# Reading a nanobody interface on a Mycobacterium marinum condensation domain protein

The starting design is a 112-residue nanobody set against the strands and helices of a condensation domain-containing protein from Mycobacterium marinum. Nothing here comes from an experiment: the structures and the effects on binding are all computed.

Target: VVLHLDGPLDTEALRAALDDLITRHETLRTRFSTTSEGIGYQDILTPNQANLSWHVVDARGWTPQHLHTAIDEATNYHFDLAAEIPIRATILHTAPHQHVLVLLIHRIAADGWSLGPLARDLDTAYTARLHGHPPAWVPLPVHY

Starting nanobody: EVQLVESGGGLVQAGGSLRLSCVASGIDIESTSMAWYRQPPGNERDWVATILPDLTIYADSVKGRFTVSRDNAKNTLYLQMNSLEPEDTATYYCWDASNDIWGQGTLVTVSS

Folding the sequences together gives this model.
């Protein structure tokens, strides 16, 4: 998903909010591996073990075409699901108070989710972290 | 307690503009995270934009066409919609993130 952010961004709060999202959603901190017999299994990491791929890019002065190419490249990243969690964040700093966030989540982790609930969770977490505390979550539906 | 009332919807031709209003009571919108969502006919509710005290966030599909703003004196959130397309036809809702409260919605119909 591509988000356009207008205004001063607190990157520390945003990073913390993304970590809160990973804590809340087990599938965002799950690696998907195979046994030596070729049988798939899930390795659910603790929040402390999950290491978000976090990339900040200075895109100030870029042409619109250069920016679109970079967004496309970030969007087309290929996950190694056995080695990394299925979420990656790229932040493009496009102007003093303008950013583009490319939040990439592999479909295996996002199956059954829509953009609305994700945006709501991220908004809730970022707002809480701006005020110096963790988010107060509404309980998630049971996952199968 | 917290109530959100949307207004300003209606019928508009493609290429036109509308401004939606969301009047809040029971909260101070200046310090609250607020959002606009829309539900196209027969579809799920979809995120449009969020406004925080110092930051505005837009979905890619509306960037450059839609603008969110506040009037703190009137405790009112606005959505200015320009260059409207038939695909923008939906019921538009405002949402209070902190209390998880929705308005009742206002219908926007964009005709070709």
């Amino acid at each position: 998903v591509v988000l356009h952010l207008d205004g001063p961004l607190d990157t520390e709060a945003l990073r913390a909010a993304l970590d809160d999202l990973i804590t809340r959603h087990e599938t965002l901190r799950t690696r998907f591996s195979t046994t030596s017999e070729g049988i798939g299994y899930q390795d659910i990491l603790t929040p402390n073990q999950a290491n978000l791929s976090w990339h900040v890019v200075d895109a100030r002065g870029w042409t619109p075409q250069h920016l679109h190419t970079a967004i496309d490249e970030a969007t087309n990243y290929h996950f190694d699901l056995a080695a990394e969690i299925p979420i990656r964040a790229t932040i493009l700093h496009t102007a003093p108070h303008q950013h583009v966030l490319v939040l990439l989540i592999h479909r295996i982790a996002a199956d059954g989710w829509s953009l609305g609930p994700l945006a709501r969770d991220l908004d809730t977490a970022y707002t809480a972290r701006l005020h110096g505390h963790p988010p107060a979550w509404v309980p998630l539906p049971v996952h199968y | 307690e917290v109530q959100l009332v949307e207004s300003g919807g209606g019928l508009v031709q493609a290429g036109g503009s509308l401004r939606l209003s969301c009047v809040a009571s029971g909260i101070d919108i200046e310090s609250t995270s607020m959002a606009w969502y829309r539900q196209p006919p027969g579809n799920e509710r979809d995120w449009v934009a969020t406004i925080l005290p110092d930051l505005t966030i837009y979905a890619d599909s509306v960037k450059g066409r839609f603008t969110v703003s506040r009037d703190n004196a009137k405790n009112t959130l606005y959505l200015q919609m320009n260059s409207l397309e038939p695909e923008d036809t939906a019921t538009y809702y405002c949402w209070d993130a902190s209390n998880d409260i929705w308005g009742q919605g206002t219908l926007v119909t964009v005709s070709s």

Numbering is sequential along each chain, with no antibody scheme applied.

In CDR2, the binder's T56 and Y58 form backbone hydrogen bonds with target D6 and H4, while its L52 and L55 lean on target Y126. Framework W47 covers target L3, L115 and A119. The binder's S33 hydrogen-bonds to target D123, and its W95 and D100 meet target R120. Every swap below is in the binder and is compared with the baseline, the best design so far.

## Trial 1: S31->R, T50->I, L55->F

In CDR1, S31 has no lasting target contact. In CDR2, T50 grazes target D123, and L55 nestles against target L5, D6, G7 and Y126. Assuming the binder acquires all three swaps, the complex is predicted to be far less stable, so the baseline stays.

No reliable pose emerges. Phenylalanine may crowd the space L55 fills, but the blame cannot be assigned to one swap.

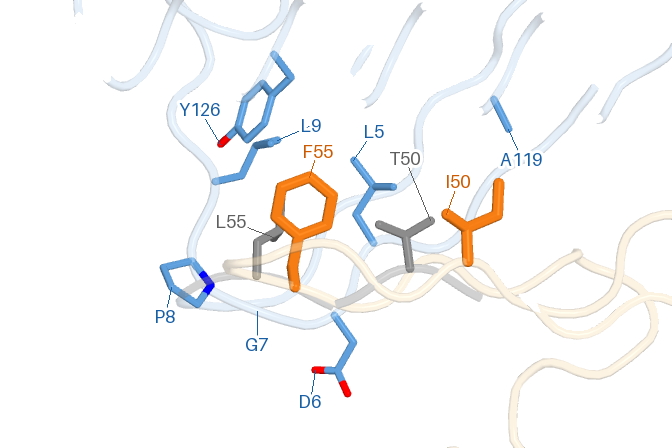
L55->F and T50->I near target L5, D6, G7 and Y126, with old side chains in gray, new ones in orange and target residues in blue. Only one of the repeated predictions is pictured each time, with dashes for its possible hydrogen bonds; some don't hold up in repeat predictions, and the text doesn't count them.

## Trial 2: S33->E

S33, in CDR1, hydrogen-bonds to target D123. Once S33->E is introduced, the modelled interaction weakens sharply, and the swap is dropped.

There is no trustworthy pose to inspect. Glutamate's particular reach might place its charge awkwardly beside D123, but that is a guess.

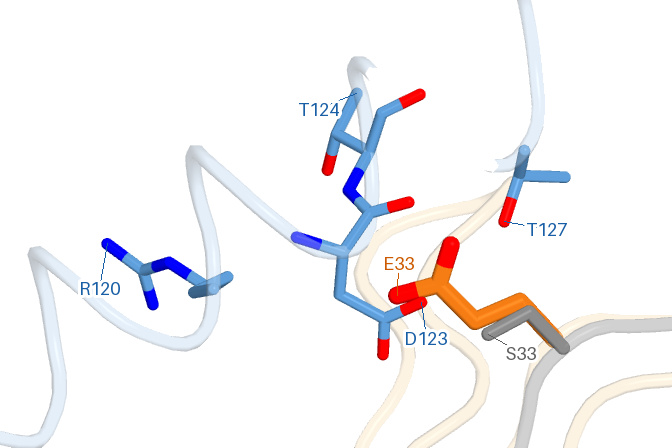
S33->E laid onto the earlier pose, near target R120, D123, T124 and T127.

## Trial 3: S33->R

Arginine now replaces the same serine facing target D123. The model says S33->R leaves the interface about as strong as before, so serine stays.

R33 forms a salt bridge with D123 and rests against target T127, while binder D54 loses target P8 and binder L55 loses target D6. The gain and the losses may cancel.

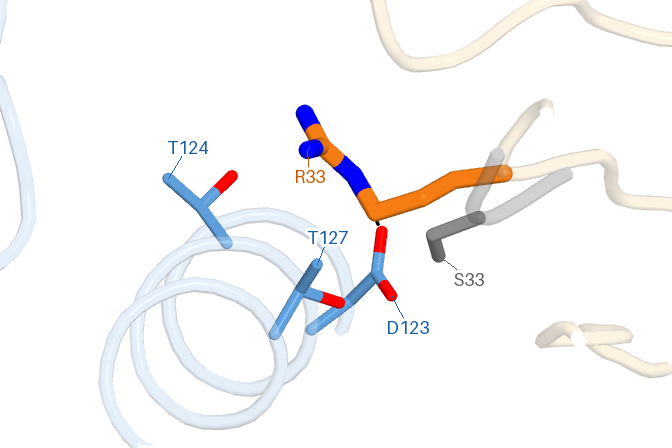
S33->R with target D123, T124 and T127.

## Trial 4: I57->S

I57, in CDR2, lies against target L5. The predicted outcome of I57->S for engagement is a large loss, and isoleucine is retained.

The variant finds no convincing pose. I57 sits between the backbone-bonded T56 and Y58, so its hydrophobic bulk probably supports that pairing in a way small, polar serine cannot.

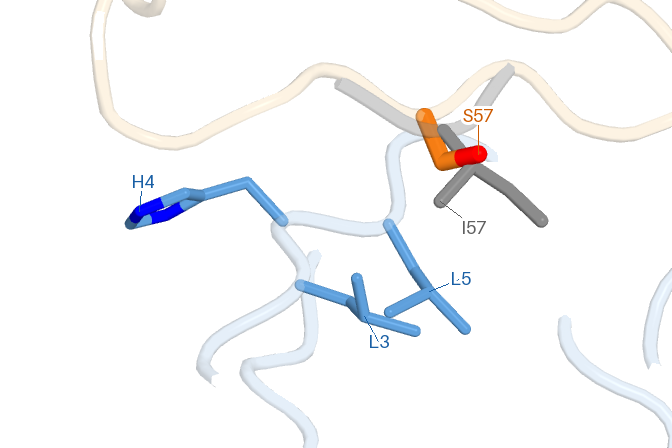
I57->S laid onto the earlier pose, beside target L3, H4 and L5.

## Trial 5: D54->N

D54, in CDR2, rests on target P8. The D54->N variant should, by prediction, bind about as well as the baseline, which is unchanged.

N54 only brushes target D6, G7 and P8. The two side chains have similar shapes, and the negative charge seems dispensable.

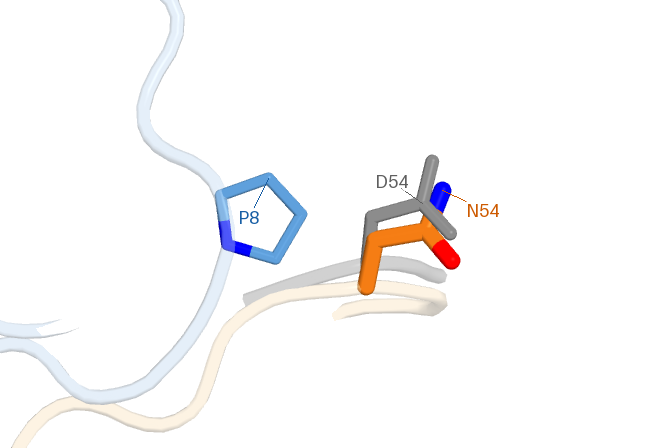
D54->N next to target P8.

## Trial 6: L52->D

L52, in CDR2, presses on the ring of target Y126. With L52->D, the complex is expected to be much less stable, so leucine stays.

No dependable pose is found. Aspartate probably both gives up hydrophobic packing and pays to bury a charge near target D123.

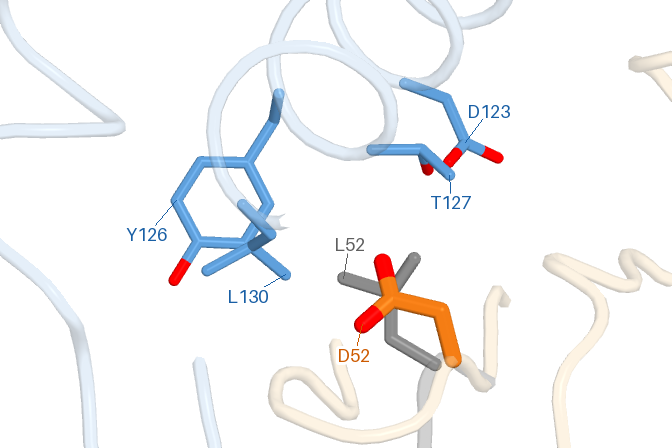
L52->D laid onto the earlier pose, near target D123, Y126, T127 and L130.

## Trial 7: P53->Q

P53, in CDR2, makes no sustained target contact. Once P53->Q is introduced, the predicted interaction strengthens, and this becomes the baseline.

Q53 merely skims target H131. Nearby, binder L52 gains target L130 and binder T56 adds a side-chain hydrogen bond to the backbone of target D6, though binder L55 loses D6. Removing proline's constraint may let the loop settle better.

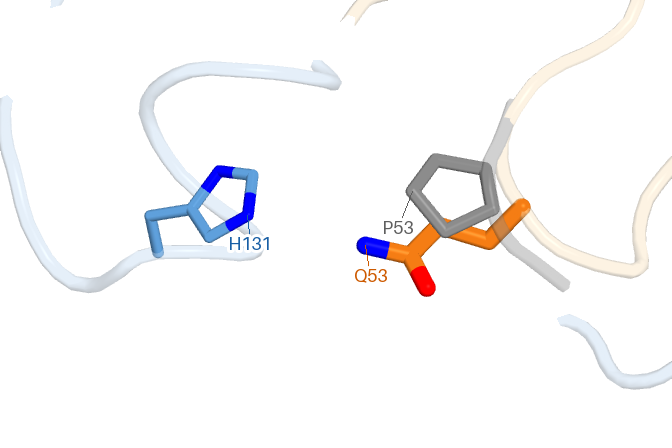
P53->Q near target H131.

## Trial 8: L52->F, L55->P, T56->S

In CDR2, L52 contacts target Y126 and L130, L55 contacts target L5, G7 and Y126, and T56 hydrogen-bonds to target D6. The model says these swaps greatly weaken the interface, and none is kept.

No credible pose remains. Proline could distort the backbone, or phenylalanine could be too bulky, but the effects cannot be separated.

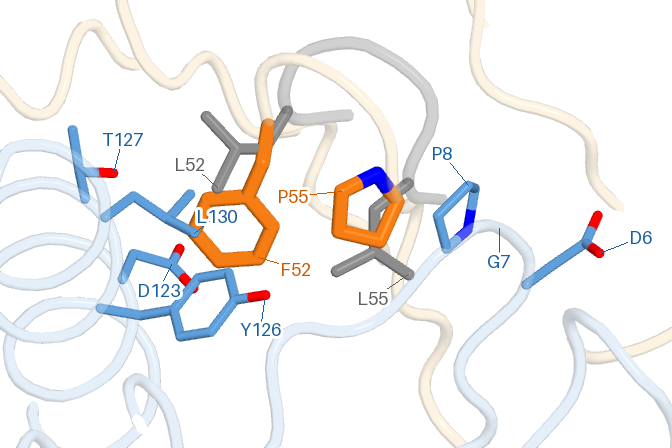
L55->P and L52->F near target D6, G7, P8, Y126 and L130.

## Trial 9: L52->T

This swap again replaces the leucine lying on target Y126 and L130. The computed outcome of L52->T is a loss, so the baseline holds.

T52 gives up both contacts and only grazes target D123, while binder W47 loses target A119. Together with L52->D, this suggests the site needs leucine's nonpolar reach, with a neutral substitute costing less than a charged one.

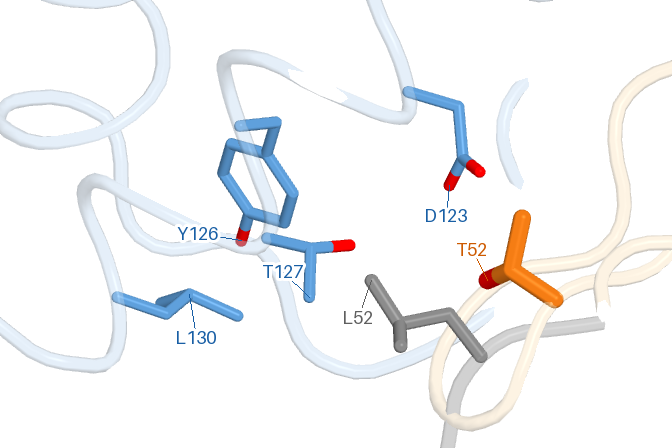
L52->T with target D123, Y126, T127 and L130.

## Trial 10: T32->S

T32, in CDR1, has no persistent target contact. The T32->S variant is expected to bind about as well as the baseline and is not carried forward.

S32 also stays clear of the target, so the missing methyl group probably matters little.

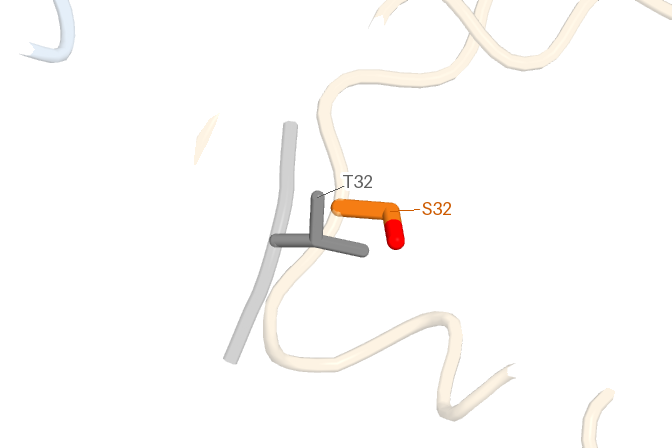
T32->S, with no target residue close enough to be drawn.

## Trial 11: A97->F

A97, in CDR3, just reaches target D123. Assuming the binder acquires A97->F, the modelled complex becomes more stable, making this the baseline.

F97 spreads over target A119, R120 and D123, and its backbone hydrogen-bonds to R120. Covering helix surface that alanine leaves open apparently outweighs the contacts lost by binder Y37, W47 and L52 with target G116, A119 and L130, respectively.

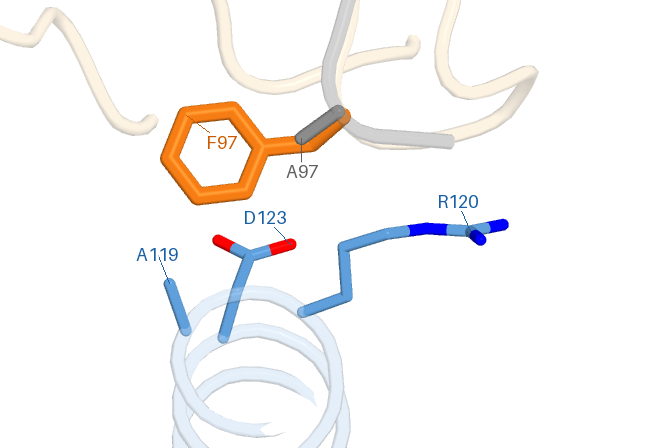
A97->F with target A119, R120 and D123, the old binder laid onto the new pose.

## Trial 12: T56->W

T56, in CDR2, bonds to the backbone of target D6 through both its own backbone and its hydroxyl. Once T56->W is introduced, the computed interaction weakens, and threonine stays.

W56 keeps only the backbone bond, and binder L55 slips off target L5. Gains elsewhere, including a salt bridge from binder K63 to target D6, do not compensate. The large ring may unsettle the fit along the strand.

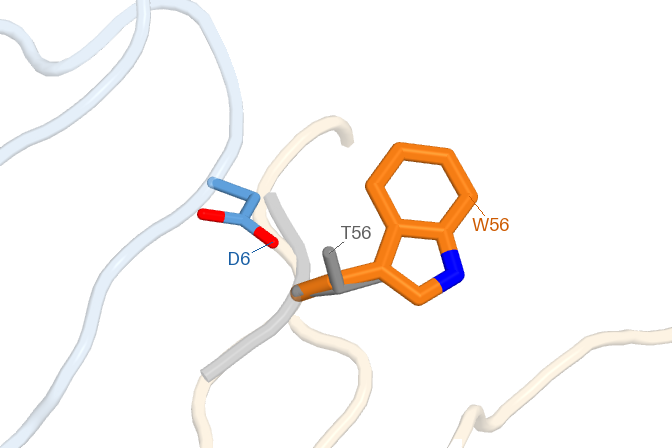
T56->W beside target D6.

## Trial 13: A59->L, F97->H, D100->E

A59, in CDR2, lightly touches target V2 and H4. In CDR3, F97 covers target A119, R120 and D123, and D100 forms a salt bridge with R120. The model says the combination strengthens the interface, and all three swaps enter the baseline.

L59 reaches target L115, a natural hydrophobic partner. H97 lies along target R120, D123 and T124, hydrogen-bonding to T124, while E100 has no lasting contact. Binder Y37 now hydrogen-bonds to R120, and binder W47 gains target L115 and A119. The added packing and bonds may outweigh the lost salt bridge, but no single swap can take credit.

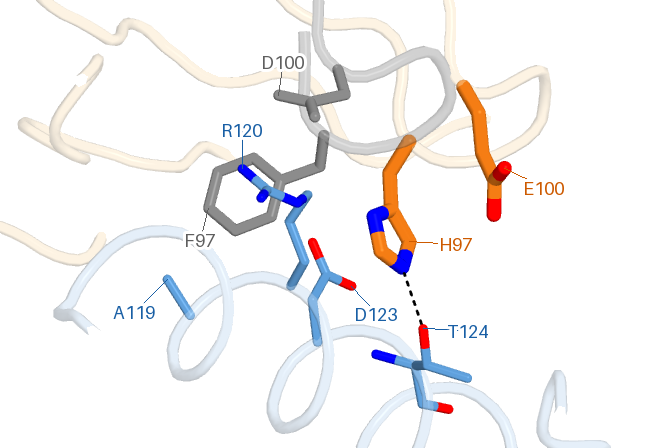
F97->H and D100->E near target A119, R120, D123 and T124.

## Trial 14: S33->D

S33 still hydrogen-bonds to target D123. The predicted outcome of S33->D is essentially no change, so serine remains.

D33 sits close to the like-charged D123 but hydrogen-bonds to target T127, which may offset the repulsion. Since aspartate and arginine are both tolerated, charge alone cannot explain the earlier glutamate result.

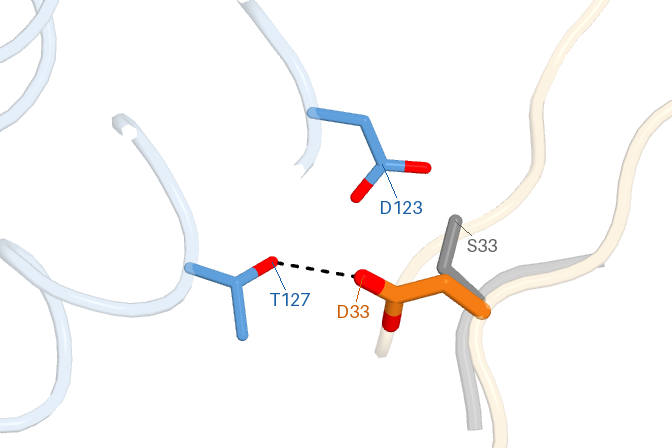
S33->D with target D123 and T127.

## Trial 15: H97->N

H97, in CDR3, contacts target R120 and D123 and hydrogen-bonds to T124. The H97->N variant is predicted to bind about as tightly as the baseline, which keeps histidine.

N97 retains the D123 contact and a hydrogen bond to T124, though binder Y37 loses its bond to R120. A ring seems optional when a polar group can reach T124.

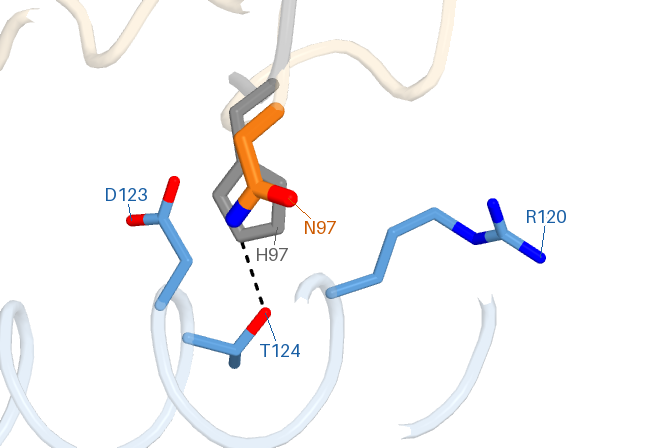
H97->N with target R120, D123 and T124.

## The final design and what this target wants

The best design comes from trial 13 and differs from the start by P53->Q, A59->L, A97->H and D100->E. It has a confidently modelled interface and is predicted to bind far better than the start.

Final nanobody: EVQLVESGGGLVQAGGSLRLSCVASGIDIESTSMAWYRQPPGNERDWVATILQDLTIYLDSVKGRFTVSRDNAKNTLYLQMNSLEPEDTATYYCWDHSNEIWGQGTLVTVSS

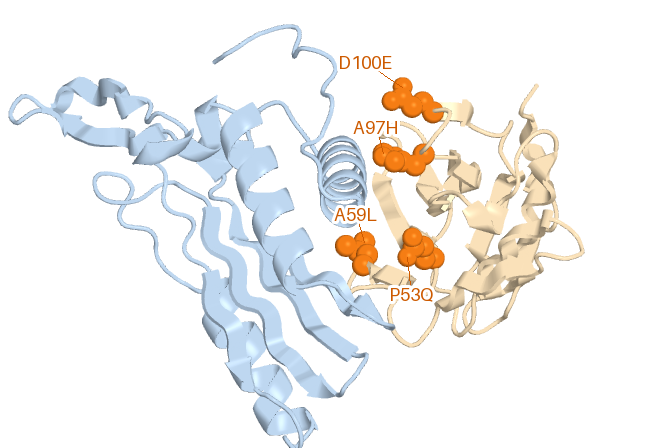
The final complex, with the target in pale blue, the binder in pale orange and side chains that differ from the start as orange spheres.

The predictions favor a binder whose backbone at T56, Y58 and D60 pairs with target D6, H4 and V2, backed by hydrophobic side chains. The clearest cases are binder I57 on target L3 and L5, and binder L52 on target Y126. Binder W47, L55 and L59 extend that packing, though none is tested alone.

At binder position 97, the models prefer a side chain that reaches the helix around target D123, either by aromatic packing or by hydrogen bonding to T124. At 53 they prefer glutamine to proline. Binder positions 32 and 54 accept conservative swaps, and a salt bridge from 33 brings no net gain.

The changes they disfavor are small polar replacements for binder L52 or I57, tryptophan at 56 and glutamate at 33.